Tuning a minibinder against osmotically-inducible protein Y

The target was osmotically-inducible protein Y from Methylophilaceae. Its site lay along a helical stretch, with valines toward one end, threonines in the middle and lysines along the way.

Target sequence: MHRSTKTNIISSVITILLGAAASGAWAVSISEELNQSPDVKQFHELDVNNDGHLTQTEASRDSFYTKEHFNAADKNKDGKLTQQEYSDYKTAQQKKEVGRVVDDTTITTKVKANILKEEGFKGLQVGVETYKGVVQLSGFVSTKAQIQRAGEIAKAVEGVKSVKNNLNVKN

Starting minibinder, 64 residues: MNEFADLFDEIELIIIALKVKANGKSPEALRRLQAVFERLRSGDGDDEDLEEFLDLIDEFKDAQ

Folding the sequences together gives this model.
């Protein structure tokens, strides 16, 4: 059960990362005159009247473009996205998400590694999850002192903003 | 039984994300990261290899 949940989270992150790779890097290295990047091709498919702009309704067929994302991408606030606005905002947000994944997963790995090295914690199943620098600890330990120590280990890792310590002592 | 097995999903995700950031390049830090992961996965790795892996992530991030 819990293995399946972790797999689903990792699969979702991999899908986001593959989307970022497909939309960003390819276009810069190939040709500007044909605009063959996935984002440019997607823009033209959404622009059904071929007027060089997407309304909020047209853009929303791309699941990335929520109302909030559309409004953020619409720099001149005219209710439409040019091809450049569509591509630039999407690429920038995907790059930001890749960076967050690297940072948060690095924190998770460091916290898990430091707990693994701590005397008395070998063989314990301490769950560690990180999102935007907030670490959540879960699972069971042998003593209340270990609850506090795991929290201290997590908080000491670079980039950790706060720790939600949901550990319990095993009966 | 590999004492680092609980870390492999996270390590693999980091490597994938760094490959995306590298955008088709193969910087030395990324190649070293993969080599260290292979040692950890094969059972030939130890705590020092894990520390090297974590240091290489920081090295890659600093070079960007």
């Amino acid at each position: 059960m819990h293995r399946s949940t972790k797999t689903n989270i990792i699969s979702s992150v991999i899908t986001i990362l593959l989307g970022a790779a497909a939309s960003g890097a390819w276009a810069v290295s190939i040709s500007e005159e044909l605009n063959q990047s996935p984002d440019v091709k997607q823009f033209h498919e959404l622009d059904v009247n071929n007027d060089g702009h997407l309304t909020q309704t047209e853009a929303s067929r791309d699941s990335f473009y929520t109302k909030e994302h559309f409004n953020a991408a619409d720099k001149n606030k005219d209710g439409k996205l040019t091809q450049q606005e569509y591509s630039d905002y999407k690429t920038a947000q995907q790059k930001k998400e890749v960076g967050r994944v690297v940072d948060d997963t690095t924190i998770t790995t460091k916290v898990k590694a430091n707990i693994l090295k701590e005397e008395g914690f070998k063989g314990l199943q301490v769950g560690v999850e990180t999102y935007k620098g907030v670490v959540q600890l879960s699972g069971f330990v042998s003593t209340k002192a270990q609850i506090q120590r795991a929290g201290e280990i997590a908080k000491a890792v670079e980039g950790v903003k706060s720790v939600k310590n949901n550990l319990n002592v095993k009966n | 039984m590999n004492e680092f097995a609980d870390l492999f999903d996270e390590i693999e995700l980091i490597i994938i994300a760094l490959k995306v950031k590298a955008n088709g390049k193969s910087p030395e830090a990324l190649r070293r990261l993969q080599a260290v992961f292979e040692r950890l996965r094969s059972g030939d790795g130890d705590d020092e290899d894990l520390e090297e892996f974590l240091d290489l992530i920081d090295e890659f991030k600093d070079a960007q």

The binder met this stretch mainly through its first and third helices. Every structure and outcome described here came from computational prediction, and none was measured.

The first design, L50A, ranked far lower than the start. Binder Leu50, in the third helix, had rested against target Ala113, and with alanine there the complex could not be modelled reliably. Two facing alanines probably left a gap that leucine had filled.

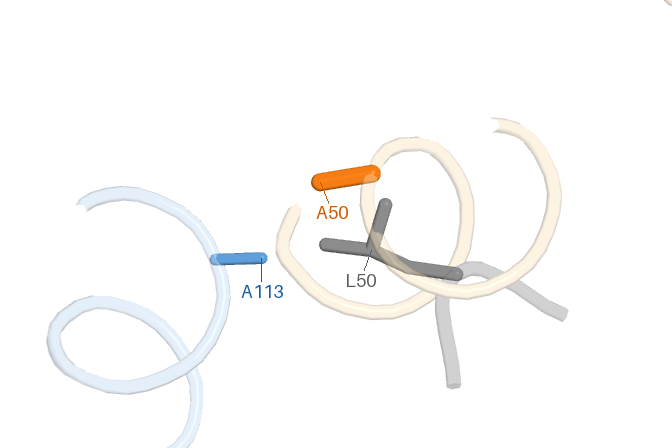
L50A beside target Ala113, with the old side chain in gray, the new one in orange and target residues in blue. The close-ups each come from a single predicted structure, whose polar contacts are dashed; some don't hold up in repeat predictions, and the text doesn't count them.

N23K+L50W was also far inferior by the score. Binder Asn23, in a loop, had only grazed the target, and no dependable pose emerged. Tryptophan may have been too bulky opposite target Ala113, though the two mutations were not tested separately.

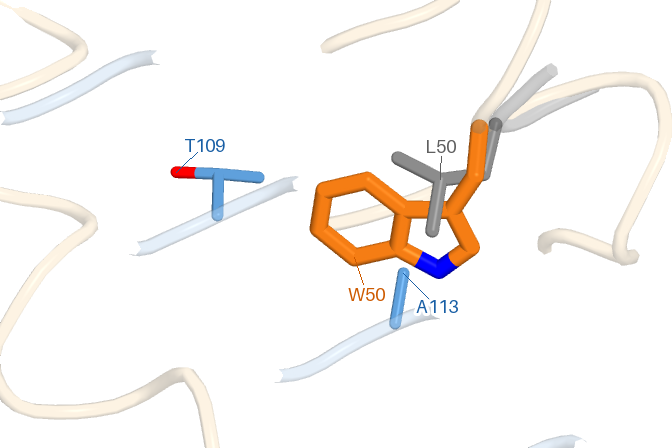
L50W with target Thr109 and Ala113.

L7Y+L13W, both in the first helix, was computed to be unfavorable. The binder took a different pose. Its Tyr7 kept leucine's contact with target Lys112, reached Leu116 and Gln125, and hydrogen-bonded to the Val126 backbone. Binder Trp13, however, exchanged target Val13, Val101 and Thr105 for Ile10. The larger rings perhaps did not fit the original arrangement.

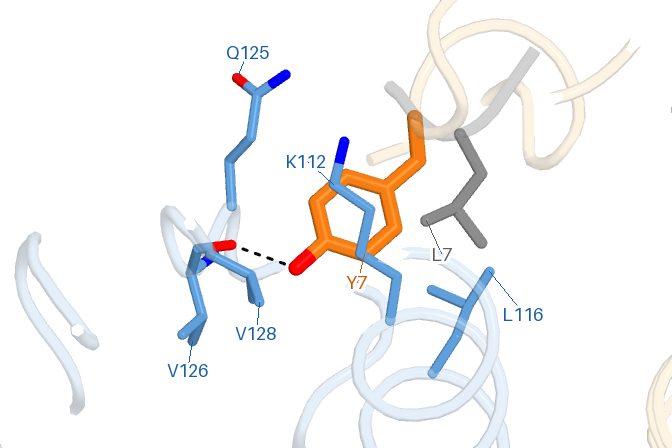
L7Y with target Lys112, Leu116, Gln125 and Val126, the old binder laid onto the new pose.

E10L ranked far lower. Binder Glu10 had formed salt bridges with target Lys6 and Lys112 while lying against Thr105 and Thr108. Leucine cannot pair with a lysine's charge, which may explain why the binder's placement became uncertain.

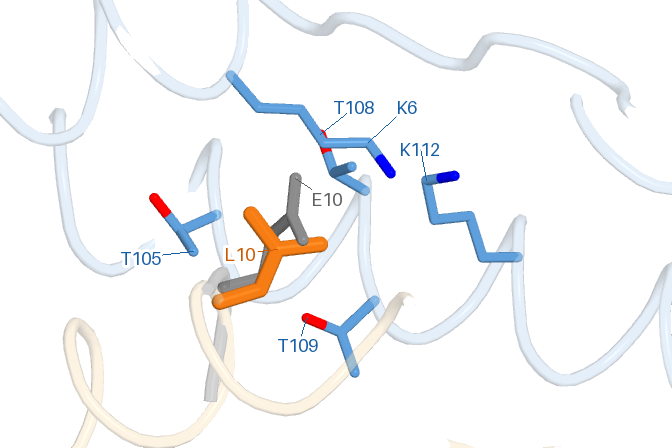
E10L among target Lys6, Thr105, Thr108 and Lys112.

I57M was computed to be strongly unfavorable. Binder Ile57 had sat against target Thr106, and the mutant had no convincing pose. Both side chains are hydrophobic, so isoleucine's compact, branched shape probably mattered.

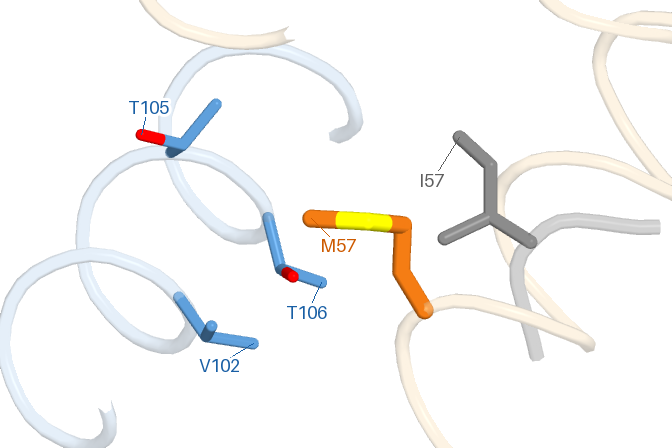
I57M near target Val102, Thr105 and Thr106.

K21L ranked higher than the start and became the best design so far. Binder Leu21 touched target Val98, as lysine had, while binder Leu13 lost contact with target Thr105. Leucine likely suited the nonpolar valine by covering it without bringing a charge along. The following designs carried K21L.

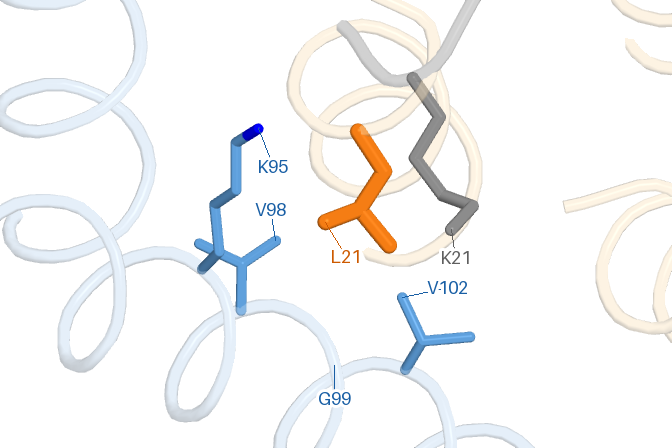
K21L with target Lys95, Val98, Gly99 and Val102.

Adding D9P left the ranking about the same, and it was not kept. Binder Asp9 had touched target Lys6, whereas proline found no stable partner. Binder Asp6 lost a backbone hydrogen bond to target Lys112, and binder Leu13 regained target Thr105. Proline often disrupts helices, but no net cost showed here.

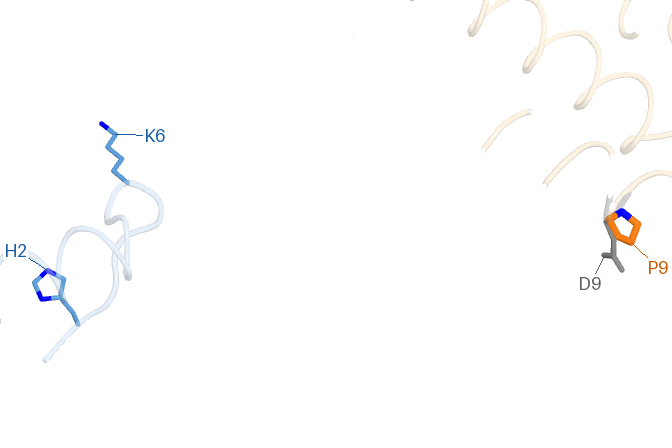
D9P near target His2 and Lys6.

V20M+L54G was inferior by the score to the best design so far. Binder Met20 kept target Leu17 and swapped Val98 for Ala21. Binder Leu54 had covered target Thr109 and Lys110, but glycine only brushed the lysine, and binder Asp58 came near the like-charged target Glu158. Lost packing and a looser third helix are plausible causes, although V20M may have contributed.

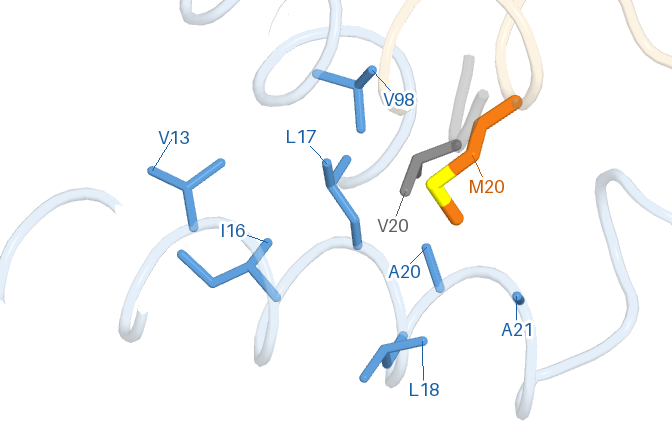
V20M with target Leu17, Ala21 and Val98.

With L18A+L54R, the design ranked far lower. The two binder leucines had covered target Val102, Thr109 and Lys110, and without them no reliable complex was predicted. Alanine may have fallen short of the valine, arginine may have been repelled by the lysine, or both.

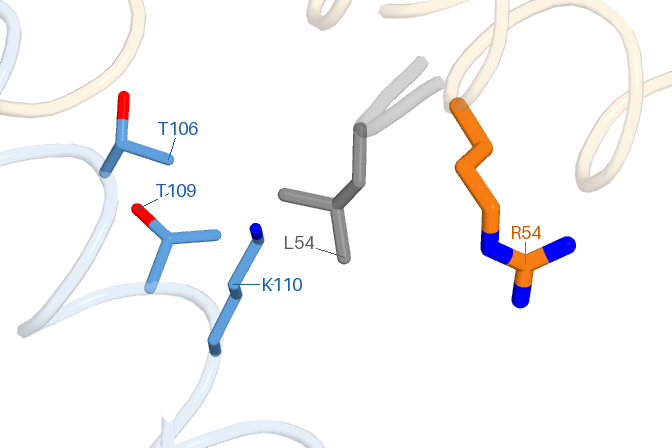
L54R with target Thr106, Thr109 and Lys110, the variant laid onto the earlier design's pose.

I14V was computed to be unfavorable. Binder Ile14 had pressed against target Thr105, while valine only skimmed Thr105 and Thr106. Nearby contacts shifted both ways, with binder Glu10 losing target Thr105 and binder Leu13 gaining it. One carbon shorter, valine apparently lacked the reach this position needed.

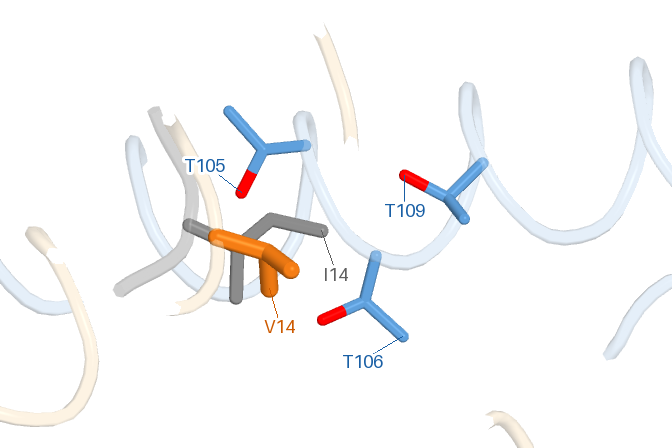
I14V facing target Thr105, Thr106 and Thr109.

L13I+V20I ranked level with the best design so far and was set aside. Binder Ile13 traded target Val13 and Val101 for Ile9 and Thr105, and binder Ile20 retained target Leu17 and Val98. These conservative changes seemed to redistribute the packing without improving it.

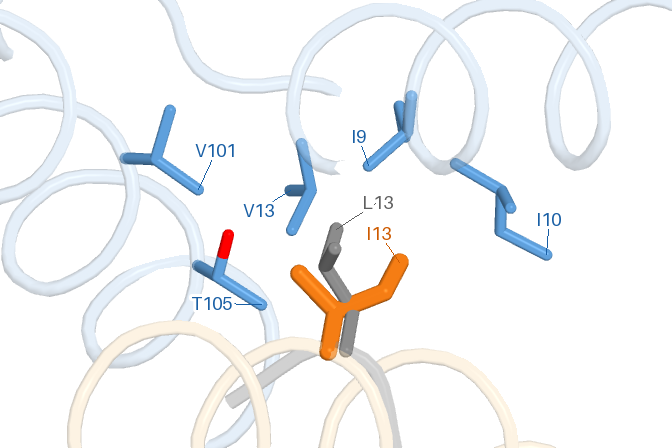
L13I among target Ile9, Val13, Val101 and Thr105.

I14E was computed to be roughly neutral and was not carried forward. Binder Glu14 lay against target Thr105 and Thr106 and hydrogen-bonded to Thr106 and Thr109. Among other shifts, binder Leu13 and Leu18 lost target Val101 and Val102, perhaps offsetting those gains. Threonine offers both a methyl and a hydroxyl, which may be why either isoleucine or glutamate served where the shorter valine did less well.

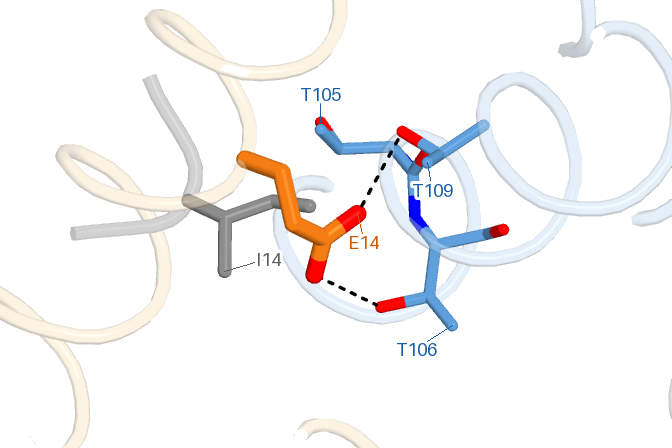
I14E facing target Thr105, Thr106 and Thr109.

L7K+L13M was far inferior by the score. Binder Leu7 had leaned on target Lys112, and binder Leu13 on target Val13 and Val101, but the mutant could not be placed with confidence. Setting one lysine against another is a likely problem, though the methionine cannot be cleared.

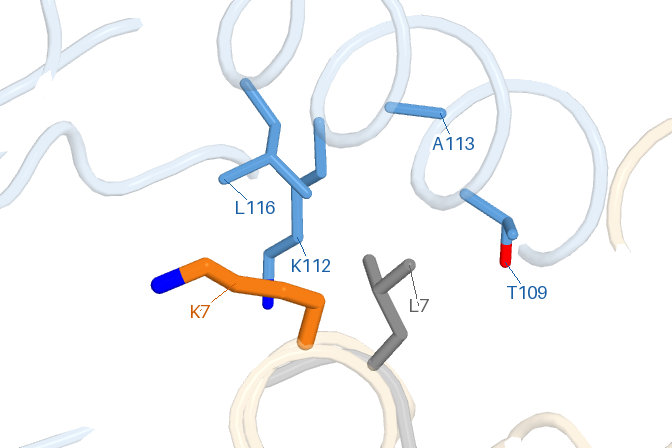
L7K with target Thr109, Lys112, Ala113 and Leu116, the variant laid onto the earlier design's pose.

D47Y+D58S made little difference to the ranking, so neither mutation stayed. Binder Tyr47 kept aspartate's contact with target Lys117 and added Leu116, while binder Ser58 gave up a salt bridge to target Lys110. Either the effects cancelled or neither mattered much.

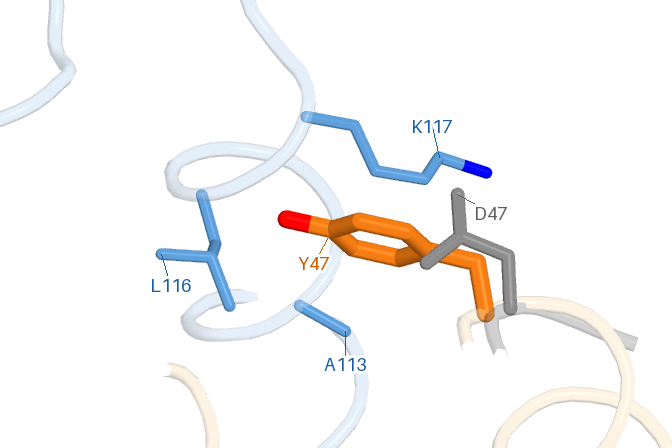
D47Y near target Ala113, Leu116 and Lys117.

A17G+L54F was superior by the score, and both mutations joined K21L in the best design so far. Binder position 17 only grazed target Val98 and Val102 before and after, and binder Phe54 covered target Thr109 and Lys110, as leucine had. Binder Leu7, Leu13 and Ile14 gained contacts with target Thr109, Thr105 and Thr106, respectively, while binder Phe4 left target Leu116 and binder Asp6 lost its backbone hydrogen bond. A broader ring, a smaller residue at 17, or both may have let the helices settle onto the threonines.

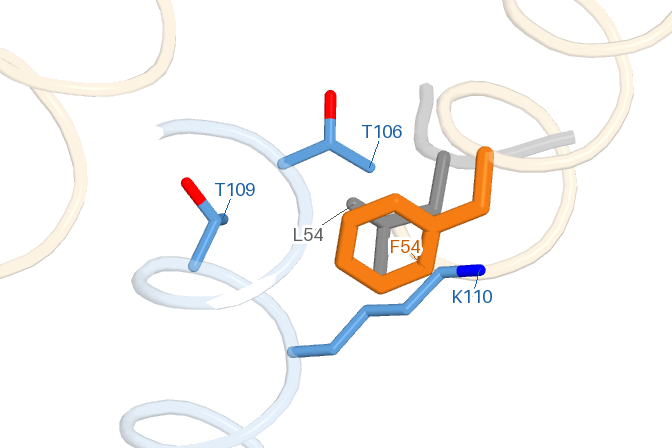
L54F with target Thr106, Thr109 and Lys110.

On that background, V20R ranked about the same and was not adopted. Binder Arg20 kept valine's contact with target Val98 and hydrogen-bonded to the backbone of target Leu17. Its hydrocarbon stem presumably stood in for valine.

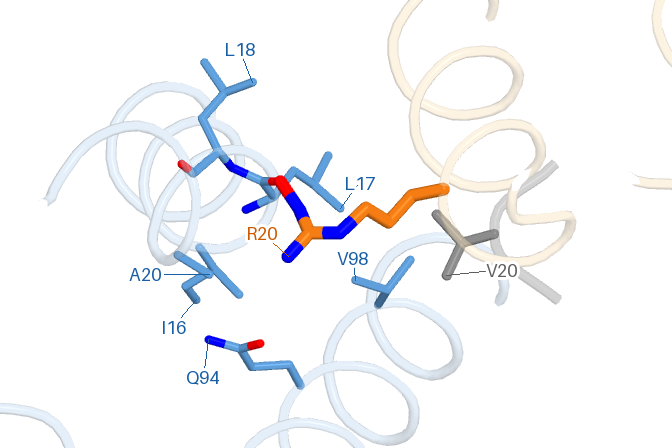
V20R near target Leu17, Gln94 and Val98.

E10D+L18M was comparable by the score, leaving the best design so far unchanged. Binder Asp10 held the salt bridge to target Lys112, added one to Lys6 and lost contact with Thr108. Binder Met18 covered target Val102, as leucine had. Taken with E10L, this suggested that charge mattered more than length at position 10.

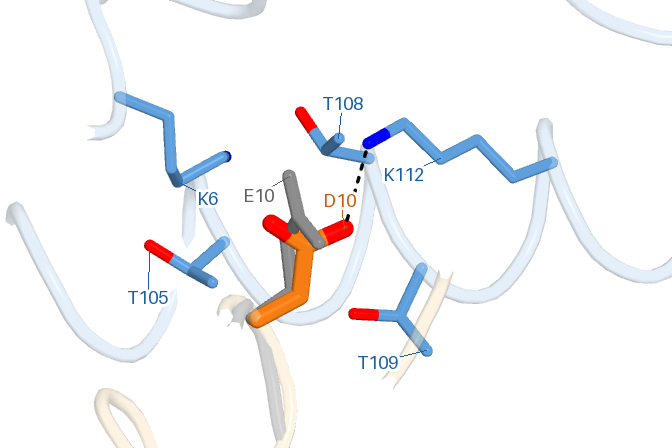
E10D with target Lys6, Thr105, Thr108 and Lys112, the old binder laid onto the new pose.

The best design overall was A17G+K21L+L54F. It ranked far higher than the start, and its interface was predicted with confidence.

Final sequence: MNEFADLFDEIELIIIGLKVLANGKSPEALRRLQAVFERLRSGDGDDEDLEEFFDLIDEFKDAQ

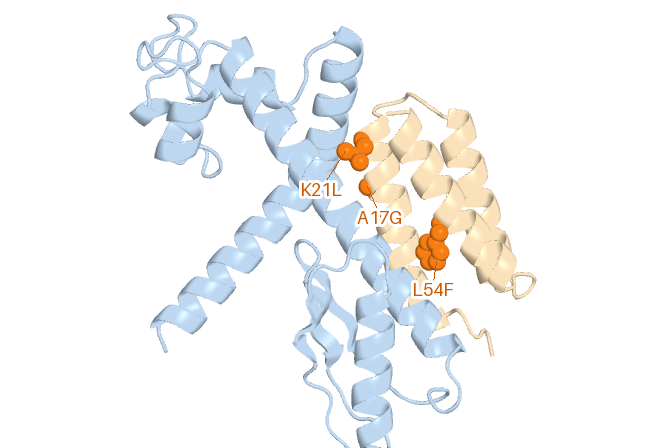
The whole final complex, with the target in pale blue, the binder in pale orange and the side chains changed from the start as orange spheres.

The predictions favored a binder that laid hydrophobic side chains along the target's valines and threonines, with opposite charges paired around them. In the binder's first helix, that meant Leu21 against target Lys95, Val98 and Gly99, leucine or methionine at 18 over target Val102, and an acidic residue at 10 for target Lys112. Binder position 14 needed the reach of isoleucine or glutamate to meet the threonines. Leucine at binder position 7 and leucine or isoleucine at 13 completed that face, while positions 9 and 20 appeared more forgiving.

In the third helix, the predictions favored keeping binder Leu50 and Ile57, and placing Phe54 over target Thr109 and Lys110, a change tested only alongside Gly17. Binder Glu51 and Lys61 formed modelled salt bridges with target Lys117 and Asp103, though neither was varied.

The predictions argued against shrinking binder positions 14 or 50, removing the charge at 10, or putting methionine at 57. Less certainly, since these came in pairs, they also disfavored lysine or tyrosine at 7, tryptophan at 13 or 50, alanine at 18, and glycine or arginine at 54.